# Nanobody Edits at the Surface of an MmcQ/YjbR Family Protein

The target, an MmcQ/YjbR family DNA-binding protein from Amycolatopsis: MLEPAEVRRIAMALPEVTEAGEGTTPCFQVRRRTFAALVADGTRAHLHLKEADVRAAVEEDPAVFSGQIRQRRLLLEVDLATVDPELFRGLTERAWAWRAPRRLADAGGR

The starting binder, a nanobody of 114 residues: DVQLQESGGGLVQAGGSLRLSCAASGSFSDFGSVGWWRQAPGKEREFVARIRITGATELADSVKGRFTISIDSAENTLALQMNRLKPEDTAVYYCFARFFRRYWGQGTQVTVSS

Folding the sequences together gives this model.
């Protein structure tokens, strides 16, 4: 089980992340692009991933992952009660990498 | 599916250097994390180094300052540069990658003689 505080810690540890929104439904942004949000009063999270990654996650574990349509975009919804925490961290980092400016996302390669 | 193949292991004198490489059938930049683990005889497999998709690198305390991990995007290889090797670095070194599934290489032996 991932608590909202741990989700926040994972997201805020990433480069140039800011938190927006109110109460138990904050969203996390890199240079004003949302890559993650807490939803359903902190029991679920939405991750902004490539459509192929969303579909792959749902195929791997449909009990934990589902696709959600928001503003005509496919997002990954995650059940925080059942997700593997390290997998969630990895998916959150991947969402950040996809939404981050290319220069920032590429800086770690060597 | 994804296949990982290590190379570059061998026998080296203490204080020497080795460079391990890992080739993958898929792009390393598409994984959530990639890295190296090692297992010495009679011990549990232990973490050595990783690169996360963010570009952040993590190294085990026992190898900080001596080992460097990198990805060569042009050749799609993961590398571990090992400097100032010690006998206690003797182990089988495994390439590791994860997105949803965990992938391990077959391992490459590194032996450091005193």
């Amino acid at each position: 089980m991932l608590e909202p505080a741990e989700v926040r810690r994972i997201a805020m540890a990433l480069p140039e992340v800011t938190e927006a929104g109110e109460g138990t439904t904050p969203c996390f942004q890199v240079r004003r692009r949302t890559f993650a949000a807490l939803v359903a009063d902190g029991t679920r999270a939405h991750l902004h991933l490539k459509e192929a990654d969303v579909r792959a996650a749902v195929e791997e574990d449909p009990a934990v992952f589902s696709g959600q349509i928001r503003q005509r975009r496919l997002l990954l919804e995650v059940d925080l009660a059942t997700v593997d925490p390290e997998l969630f961290r990895g998916l959150t980092e991947r969402a950040w990498a996809w939404r981050a400016p290319r220069r920032l996302a590429d800086a770690g390669g060597r | 599916d994804v296949q990982l193949q290590e190379s570059g292991g061998g026998l080296v004198q203490a204080g020497g250097s080795l460079r391990l490489s890992c080739a993958a059938s898929g792009s390393f930049s598409d994984f959530g994390s990639v890295g190296w683990w090692r297992q010495a005889p009679g011990k549990e497999r232990e973490f050595v180094a990783r690169i996360r998709i963010t570009g952040a690198t993590e190294l085990a305390d026992s190898v900080k300052g001596r080992f460097t991990i990198s990805i060569d995007s042009a050749e799609n290889t993961l590398a571990l540069q090992m400097n100032r090797l010690k006998p206690e670095d003797t182990a089988v070194y495994y390439c590791f990658a994860r997105f949803f599934r965990r992938y391990w290489g077959q391992g490459t032996q590194v032996t450091v003689s005193s």

The site was largely helical. The binder's CDR1 and CDR2 met the target around Glu93 and Arg94, while CDR3 lay against Ala56, Ala57 and Leu91, with the acidic Asp53, Glu60 and Asp84 nearby. Numbering runs sequentially along each chain and follows no antibody scheme.

All structures and effects on binding were computational predictions, not measurements. Each variant was compared with the working design, the best one found up to that point.

## CDR1 and CDR2

For the variant with proline in place of the binder's Ser33, the predicted strength of binding grew greatly. Neither residue made steady contact with the target, so contacts did not explain the gain. Proline restricts the backbone and may have held CDR1 in a favorable shape. The edit entered the working design.

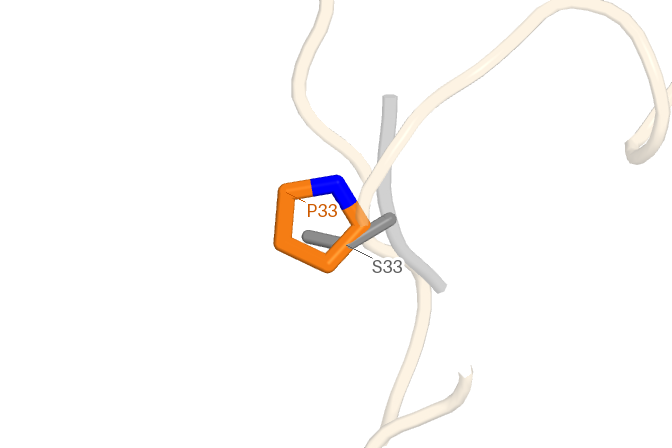
Proline in place of Ser33, with no target residue near enough to draw; close-ups show the old side chain in gray, the new one in orange and target residues in blue. The close-ups each come from a single predicted structure, whose polar contacts are dashed; the discussion ignores those that don't recur across predictions.

When arginine was put in place of the binder's Gly55, predicted affinity held about level. Glycine had grazed Gly108 and Arg110 at the target's C-terminal end, and arginine only brushed Ala105, Asp106 and Gly108. No salt bridge formed, and Gly55 stayed.

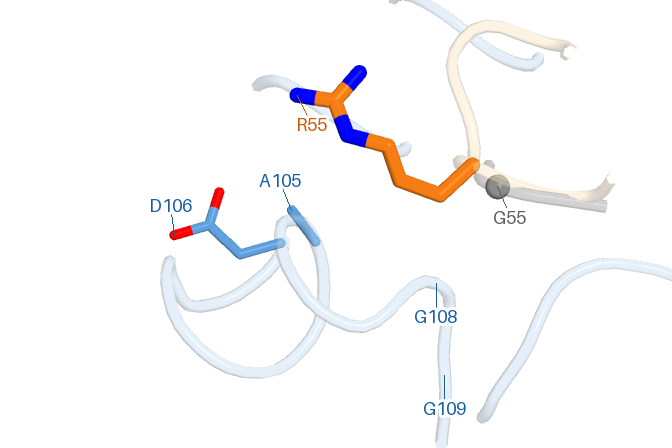
Arginine in place of Gly55, with the target's Ala105, Asp106, Gly108 and Gly109.

In the variant with lysine in place of the binder's Arg52, the modelled interaction was weakened. Arginine had formed a salt bridge with the target's Glu93, hydrogen-bonded to Arg110 through backbone, and packed against Glu93 and Arg89, despite sharing the latter's charge. Lysine kept only the salt bridge. Positive charge alone seemed insufficient, perhaps because arginine's broad, flat tip packs better. Arg52 was retained.

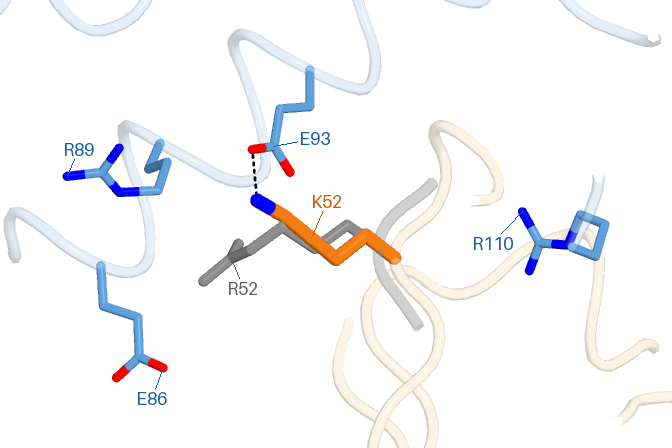
Lysine in place of Arg52, with the target's Glu86, Arg89, Glu93 and Arg110.

With tyrosine in place of the binder's Ile53, the computed strength of binding persisted. Both residues lay against the target's Glu93 and Arg94 and made a backbone hydrogen bond with Arg110, but tyrosine packed on Ala97 instead of Arg110. The binder's Phe31 gained a backbone hydrogen bond with Arg110, while its Thr54 and Phe99 lost touch with the target's Trp96 and Asp53, respectively. Gains and losses may have cancelled, and Ile53 remained.

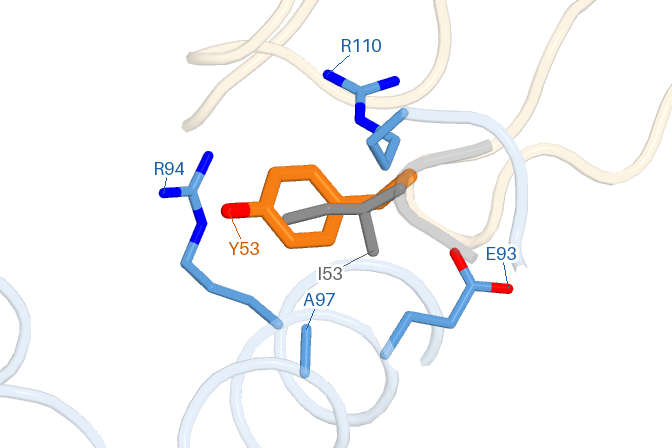
Tyrosine in place of Ile53, with the target's Glu93, Arg94, Ala97 and Arg110.

## The CDR3 hydrophobic patch and the base of CDR2

When isoleucine took the place of the binder's Phe100, predicted affinity rose. The ring had rested on the target's Ala56, Ala57, Glu60 and Leu91. Isoleucine gave up Ala56 but added Leu87, and the neighboring binder residue Phe99 gained packing on Ala56 and Leu91. A smaller, branched hydrophobic side chain probably fitted the leucines better and left its neighbor room to settle. Ile100 was carried forward.

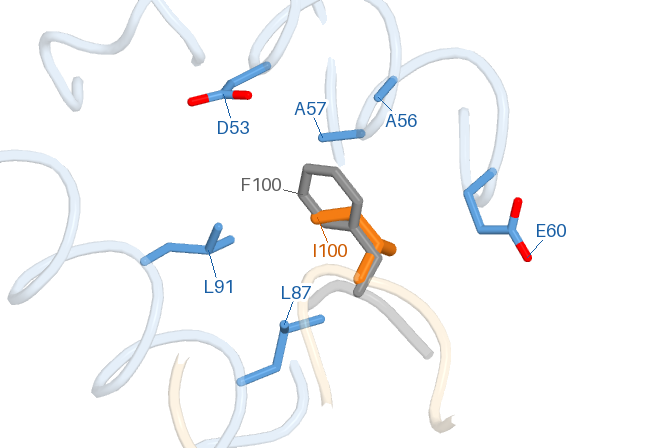
Isoleucine in place of Phe100, with the target's Asp53, Ala56, Ala57, Glu60, Leu87 and Leu91.

In the variant with valine in place of the binder's Ile51, the modelled interaction was preserved. Isoleucine had only skimmed the target's Arg110, and the shorter valine made no lasting contact. So faint a touch apparently mattered little, and the working design kept Ile51.

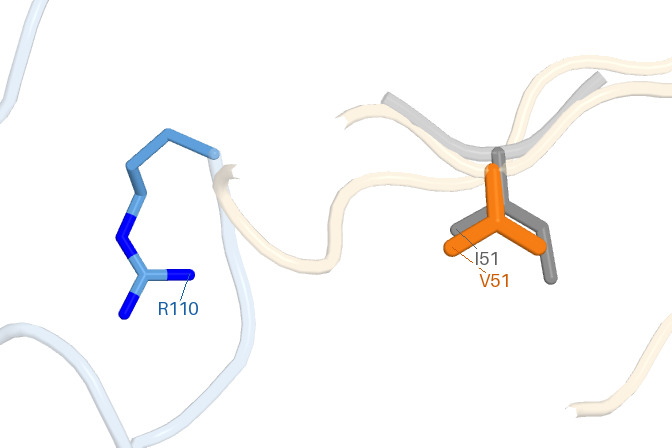
Valine in place of Ile51, with the target's Arg110.

For the variant with asparagine in place of the binder's Phe99, the predicted strength of binding shrank. Phenylalanine had packed against the target's Asp53, Ala56, Leu91 and Arg94, whereas asparagine merely brushed Leu87 and Arg94. The binder's Ile100 also exchanged Leu87 for Ala56. Asparagine may have been too short to occupy this space, and the edit was dropped.

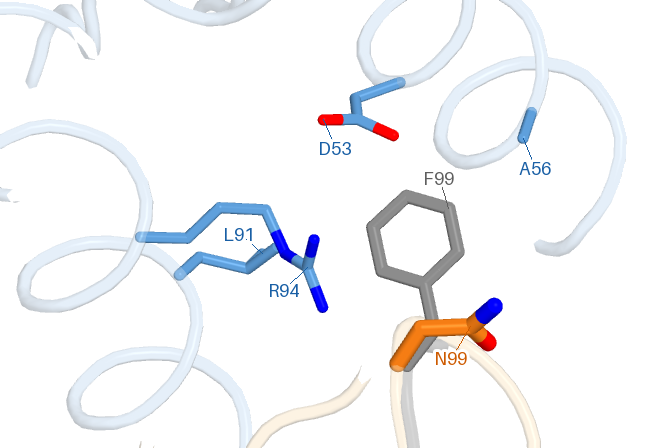
Asparagine in place of Phe99, with the target's Asp53, Ala56, Leu91 and Arg94.

## CDR1 beside Gly90, Glu93 and Arg94

When asparagine was put in place of the binder's Gly32, computed affinity rose. Glycine had made only glancing contact with the target's Gly90 and Arg94. Asparagine hydrogen-bonded to the backbone of Gly90 and to Glu93, and the binder's Ile53 gained packing on Ala97. A glycine in a helix leaves the backbone unusually accessible, and the short amide seemed well placed to reach it. Asn32 joined Pro33 and Ile100 in the working design.

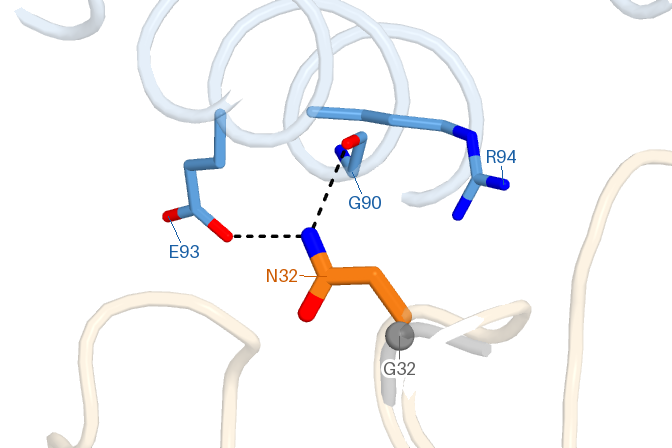
Asparagine in place of Gly32, with the target's Gly90, Glu93 and Arg94.

In the variant with serine in place of the binder's new Asn32, the modelled interaction was greatly weakened. Serine kept the hydrogen bond to the target's Glu93 but lost the one to Gly90. Elsewhere in the binder, Arg52 gained packing on Glu93 and Phe99 came away from Ala56. The shorter side chain apparently could not link Gly90 and Glu93, so Asn32 stayed.

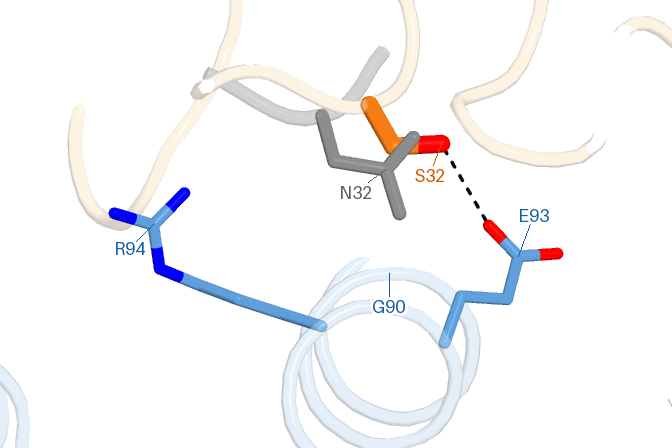
Serine in place of Asn32, with the target's Gly90, Glu93 and Arg94.

With serine in place of the binder's Asp30, the predicted strength of binding persisted. Both residues made a backbone hydrogen bond with the target's Arg94. Such a bond can survive a change of side chain, which probably explains why the negative charge was dispensable. Asp30 was left as it was.

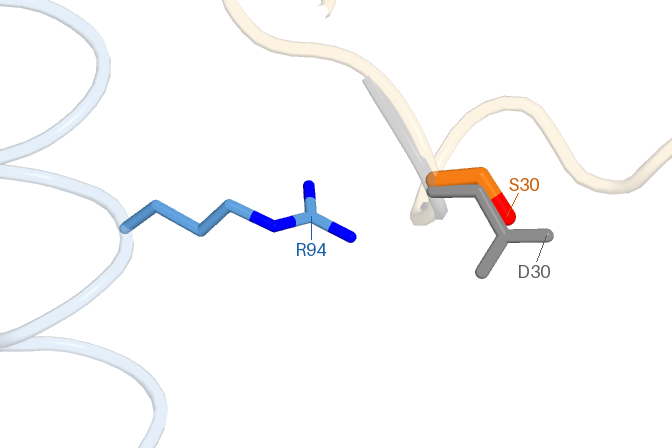
Serine in place of Asp30, with the target's Arg94.

## CDR3 between Asp53, Glu60 and Asp84

When glutamine replaced the binder's Phe99, predicted affinity held. The ring's packing gave way to light contact with the target's Asp53, Leu87, Leu91 and Arg94. In the binder, Asp30 gained a salt bridge to the target's Lys50, Asn32 packed on Arg94, and Thr54 left Trp96. Those gains, or glutamine's longer reach, may explain why it fared better than asparagine, although asparagine was tried before Asn32 was present. Phe99 remained.

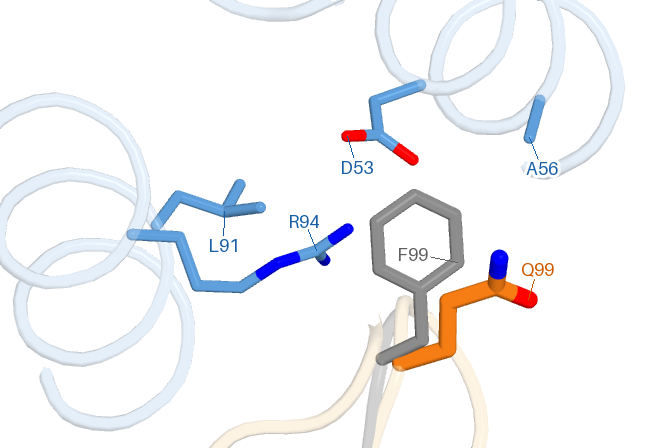
Glutamine in place of Phe99, with the target's Asp53, Ala56, Leu91 and Arg94.

In the variant with lysine in place of the binder's Arg101, the computed interaction was preserved. Each residue lay against the target's Glu60 without a salt bridge. Either long, positively charged side chain seemed adequate beside this acid, and Arg101 was kept.

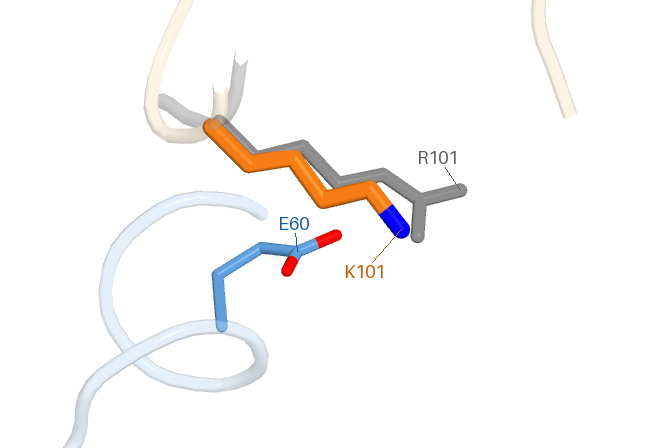
Lysine in place of Arg101, with the target's Glu60.

For the variant with arginine in place of the binder's Ile100, the predicted strength of binding shrank sharply. Arginine packed against the target's Ala56, Ala57 and Glu60 and formed a salt bridge with Glu60, but it abandoned Leu87 and Leu91. The binder's Phe99 lost Ala56, while Thr54 picked up the target's Leu14. An exposed charge pair was probably poor compensation for uncovering hydrophobic surface. Ile100 stayed.

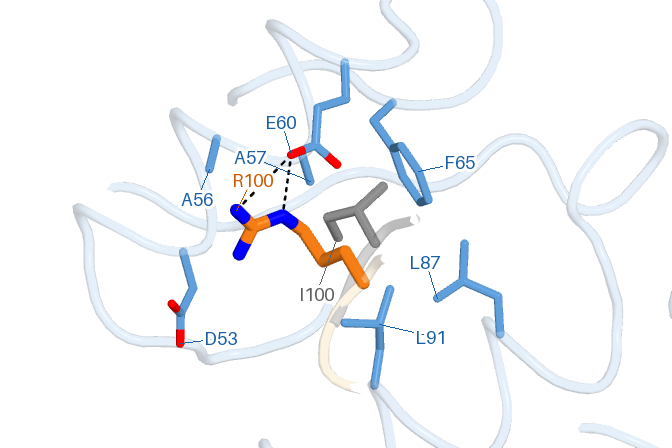
Arginine in place of Ile100, with target residues including Ala56, Ala57, Glu60, Leu87 and Leu91.

When alanine was put in place of the binder's Arg98, modelled affinity fell. Arginine had paired with the target's Asp84 in a salt bridge and packed against Leu87, whereas alanine had no steady contact. Charge and packing vanished together, so either or both could have caused the loss. Arg98 was retained.

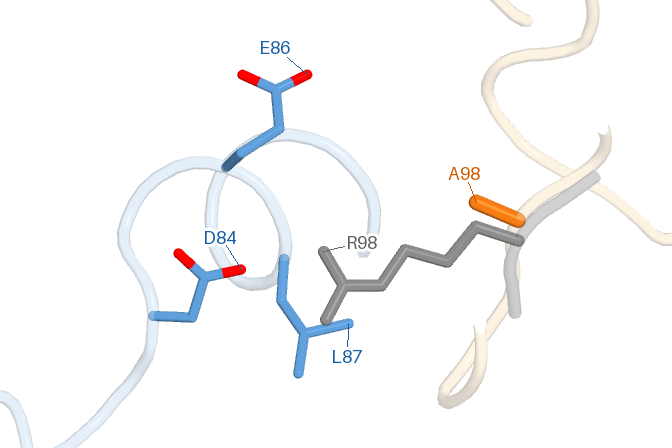
Alanine in place of Arg98, with the target's Asp84, Glu86 and Leu87.

In the variant with glutamine in place of the binder's Ile100, the predicted interaction was much weakened. Glutamine still packed on the target's Ala57, Glu60 and Leu87 and added a hydrogen bond to the backbone of Ala57. However, it lost Leu91, and the binder's Phe99 again lost Ala56. As with arginine, a new polar bond did not appear to repay the cost of placing a polar group at this hydrophobic patch. The edit was discarded.

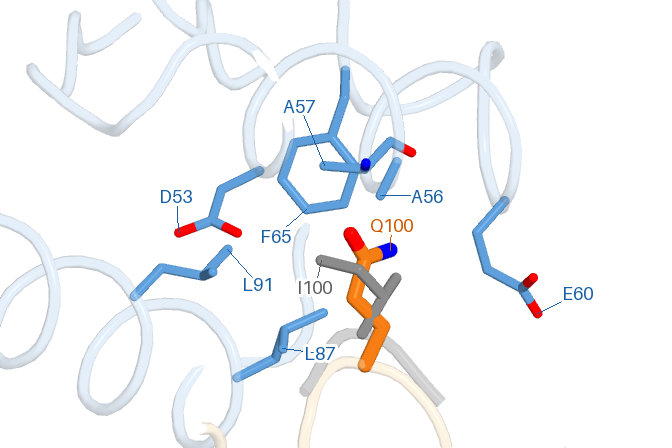
Glutamine in place of Ile100, with target residues including Ala57, Glu60, Leu87 and Leu91.

## CDR1 and CDR3 around Arg94

With isoleucine in place of the binder's Ser29, the computed strength of binding persisted. Serine had grazed the target's Arg94, and isoleucine touched Arg94 and Arg110 just as lightly. The added hydrophobic bulk seemed to find nothing to settle against, and Ser29 remained.

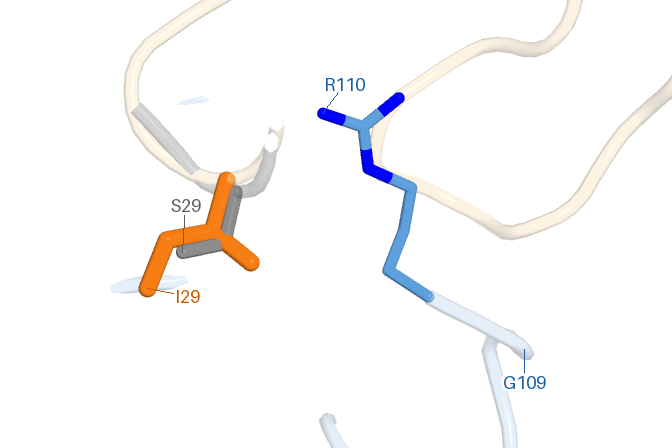
Isoleucine in place of Ser29, with the target's Gly109 and Arg110.

When glutamine was put in place of the binder's Asn32, predicted affinity fell. The hydrogen bonds to the target's Gly90 and Glu93 disappeared, leaving only faint contact with Arg94. Glutamine carries the same amide a carbon further out, which suggests that reach mattered as well as chemistry. The contacts did not explain why serine, which kept the Glu93 bond, had cost more. Asn32 stayed.

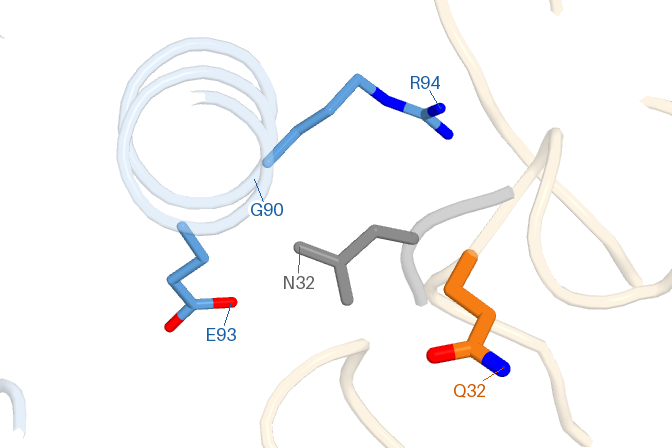
Glutamine in place of Asn32, with the target's Gly90, Glu93 and Arg94.

In the variant with histidine in place of the binder's Phe99, the modelled interaction was preserved. Histidine traded phenylalanine's packing for hydrogen bonds to the target's Asp53 and Arg94. In the binder, Asn32 gained packing on Arg94, Ile100 exchanged Leu91 for Ala56, and Thr54 left Trp96. Polar bonds apparently could stand in for packing at position 99, but with no net advantage, so Phe99 was kept.

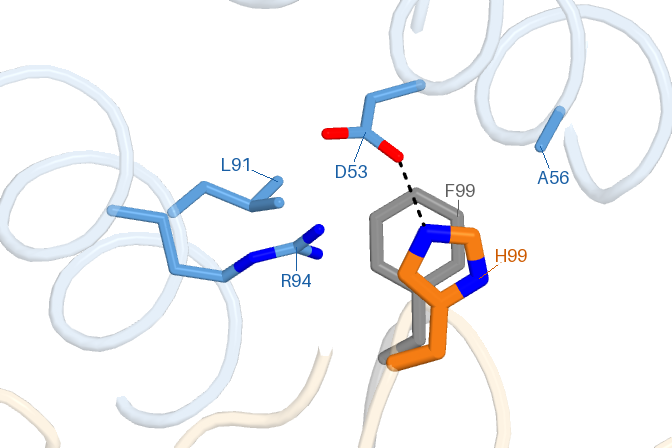
Histidine in place of Phe99, with the target's Asp53, Ala56, Leu91 and Arg94.

## The interface as a whole

The best design carried asparagine in place of Gly32, proline in place of Ser33 and isoleucine in place of Phe100. It was predicted to bind far better than the starting nanobody, and its interface was modelled with confidence.

Its sequence: DVQLQESGGGLVQAGGSLRLSCAASGSFSDFNPVGWWRQAPGKEREFVARIRITGATELADSVKGRFTISIDSAENTLALQMNRLKPEDTAVYYCFARFIRRYWGQGTQVTVSS

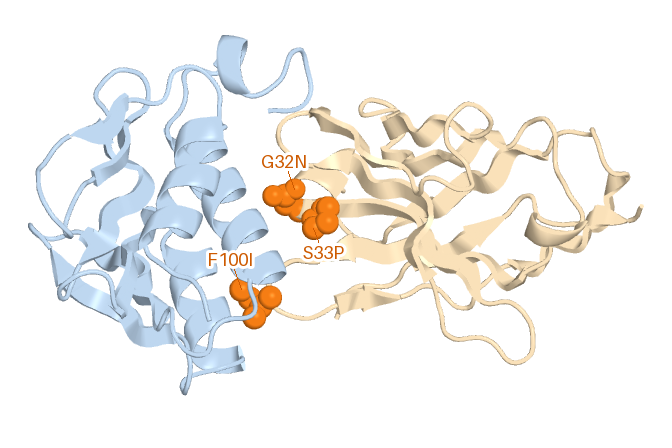
The whole final complex, with the target in pale blue, the binder in pale orange and the side chains that differ from the start as orange spheres.

The predictions favored a compact hydrophobic side chain at binder position 100, against the target's Ala57, Leu87 and Leu91. In CDR1 they favored asparagine at 32, linking the target's Gly90 backbone and Glu93, and proline at 33, probably for loop shape. Arginine was preferred at binder position 52, which finally paired with the target's Glu86 and Glu93, and at 98, beside Asp84 and Leu87. The binder's Arg102 also paired with Asp84 but was never varied.

Binder position 99 accepted phenylalanine, histidine or glutamine, and positions 29, 30, 51, 53, 55 and 101 each tolerated the alternative tried. The predictions argued against lysine at 52, alanine at 98, asparagine at 99, a shorter or longer substitute for Asn32, and polar or charged side chains at 100, even when these made a new bond to the target.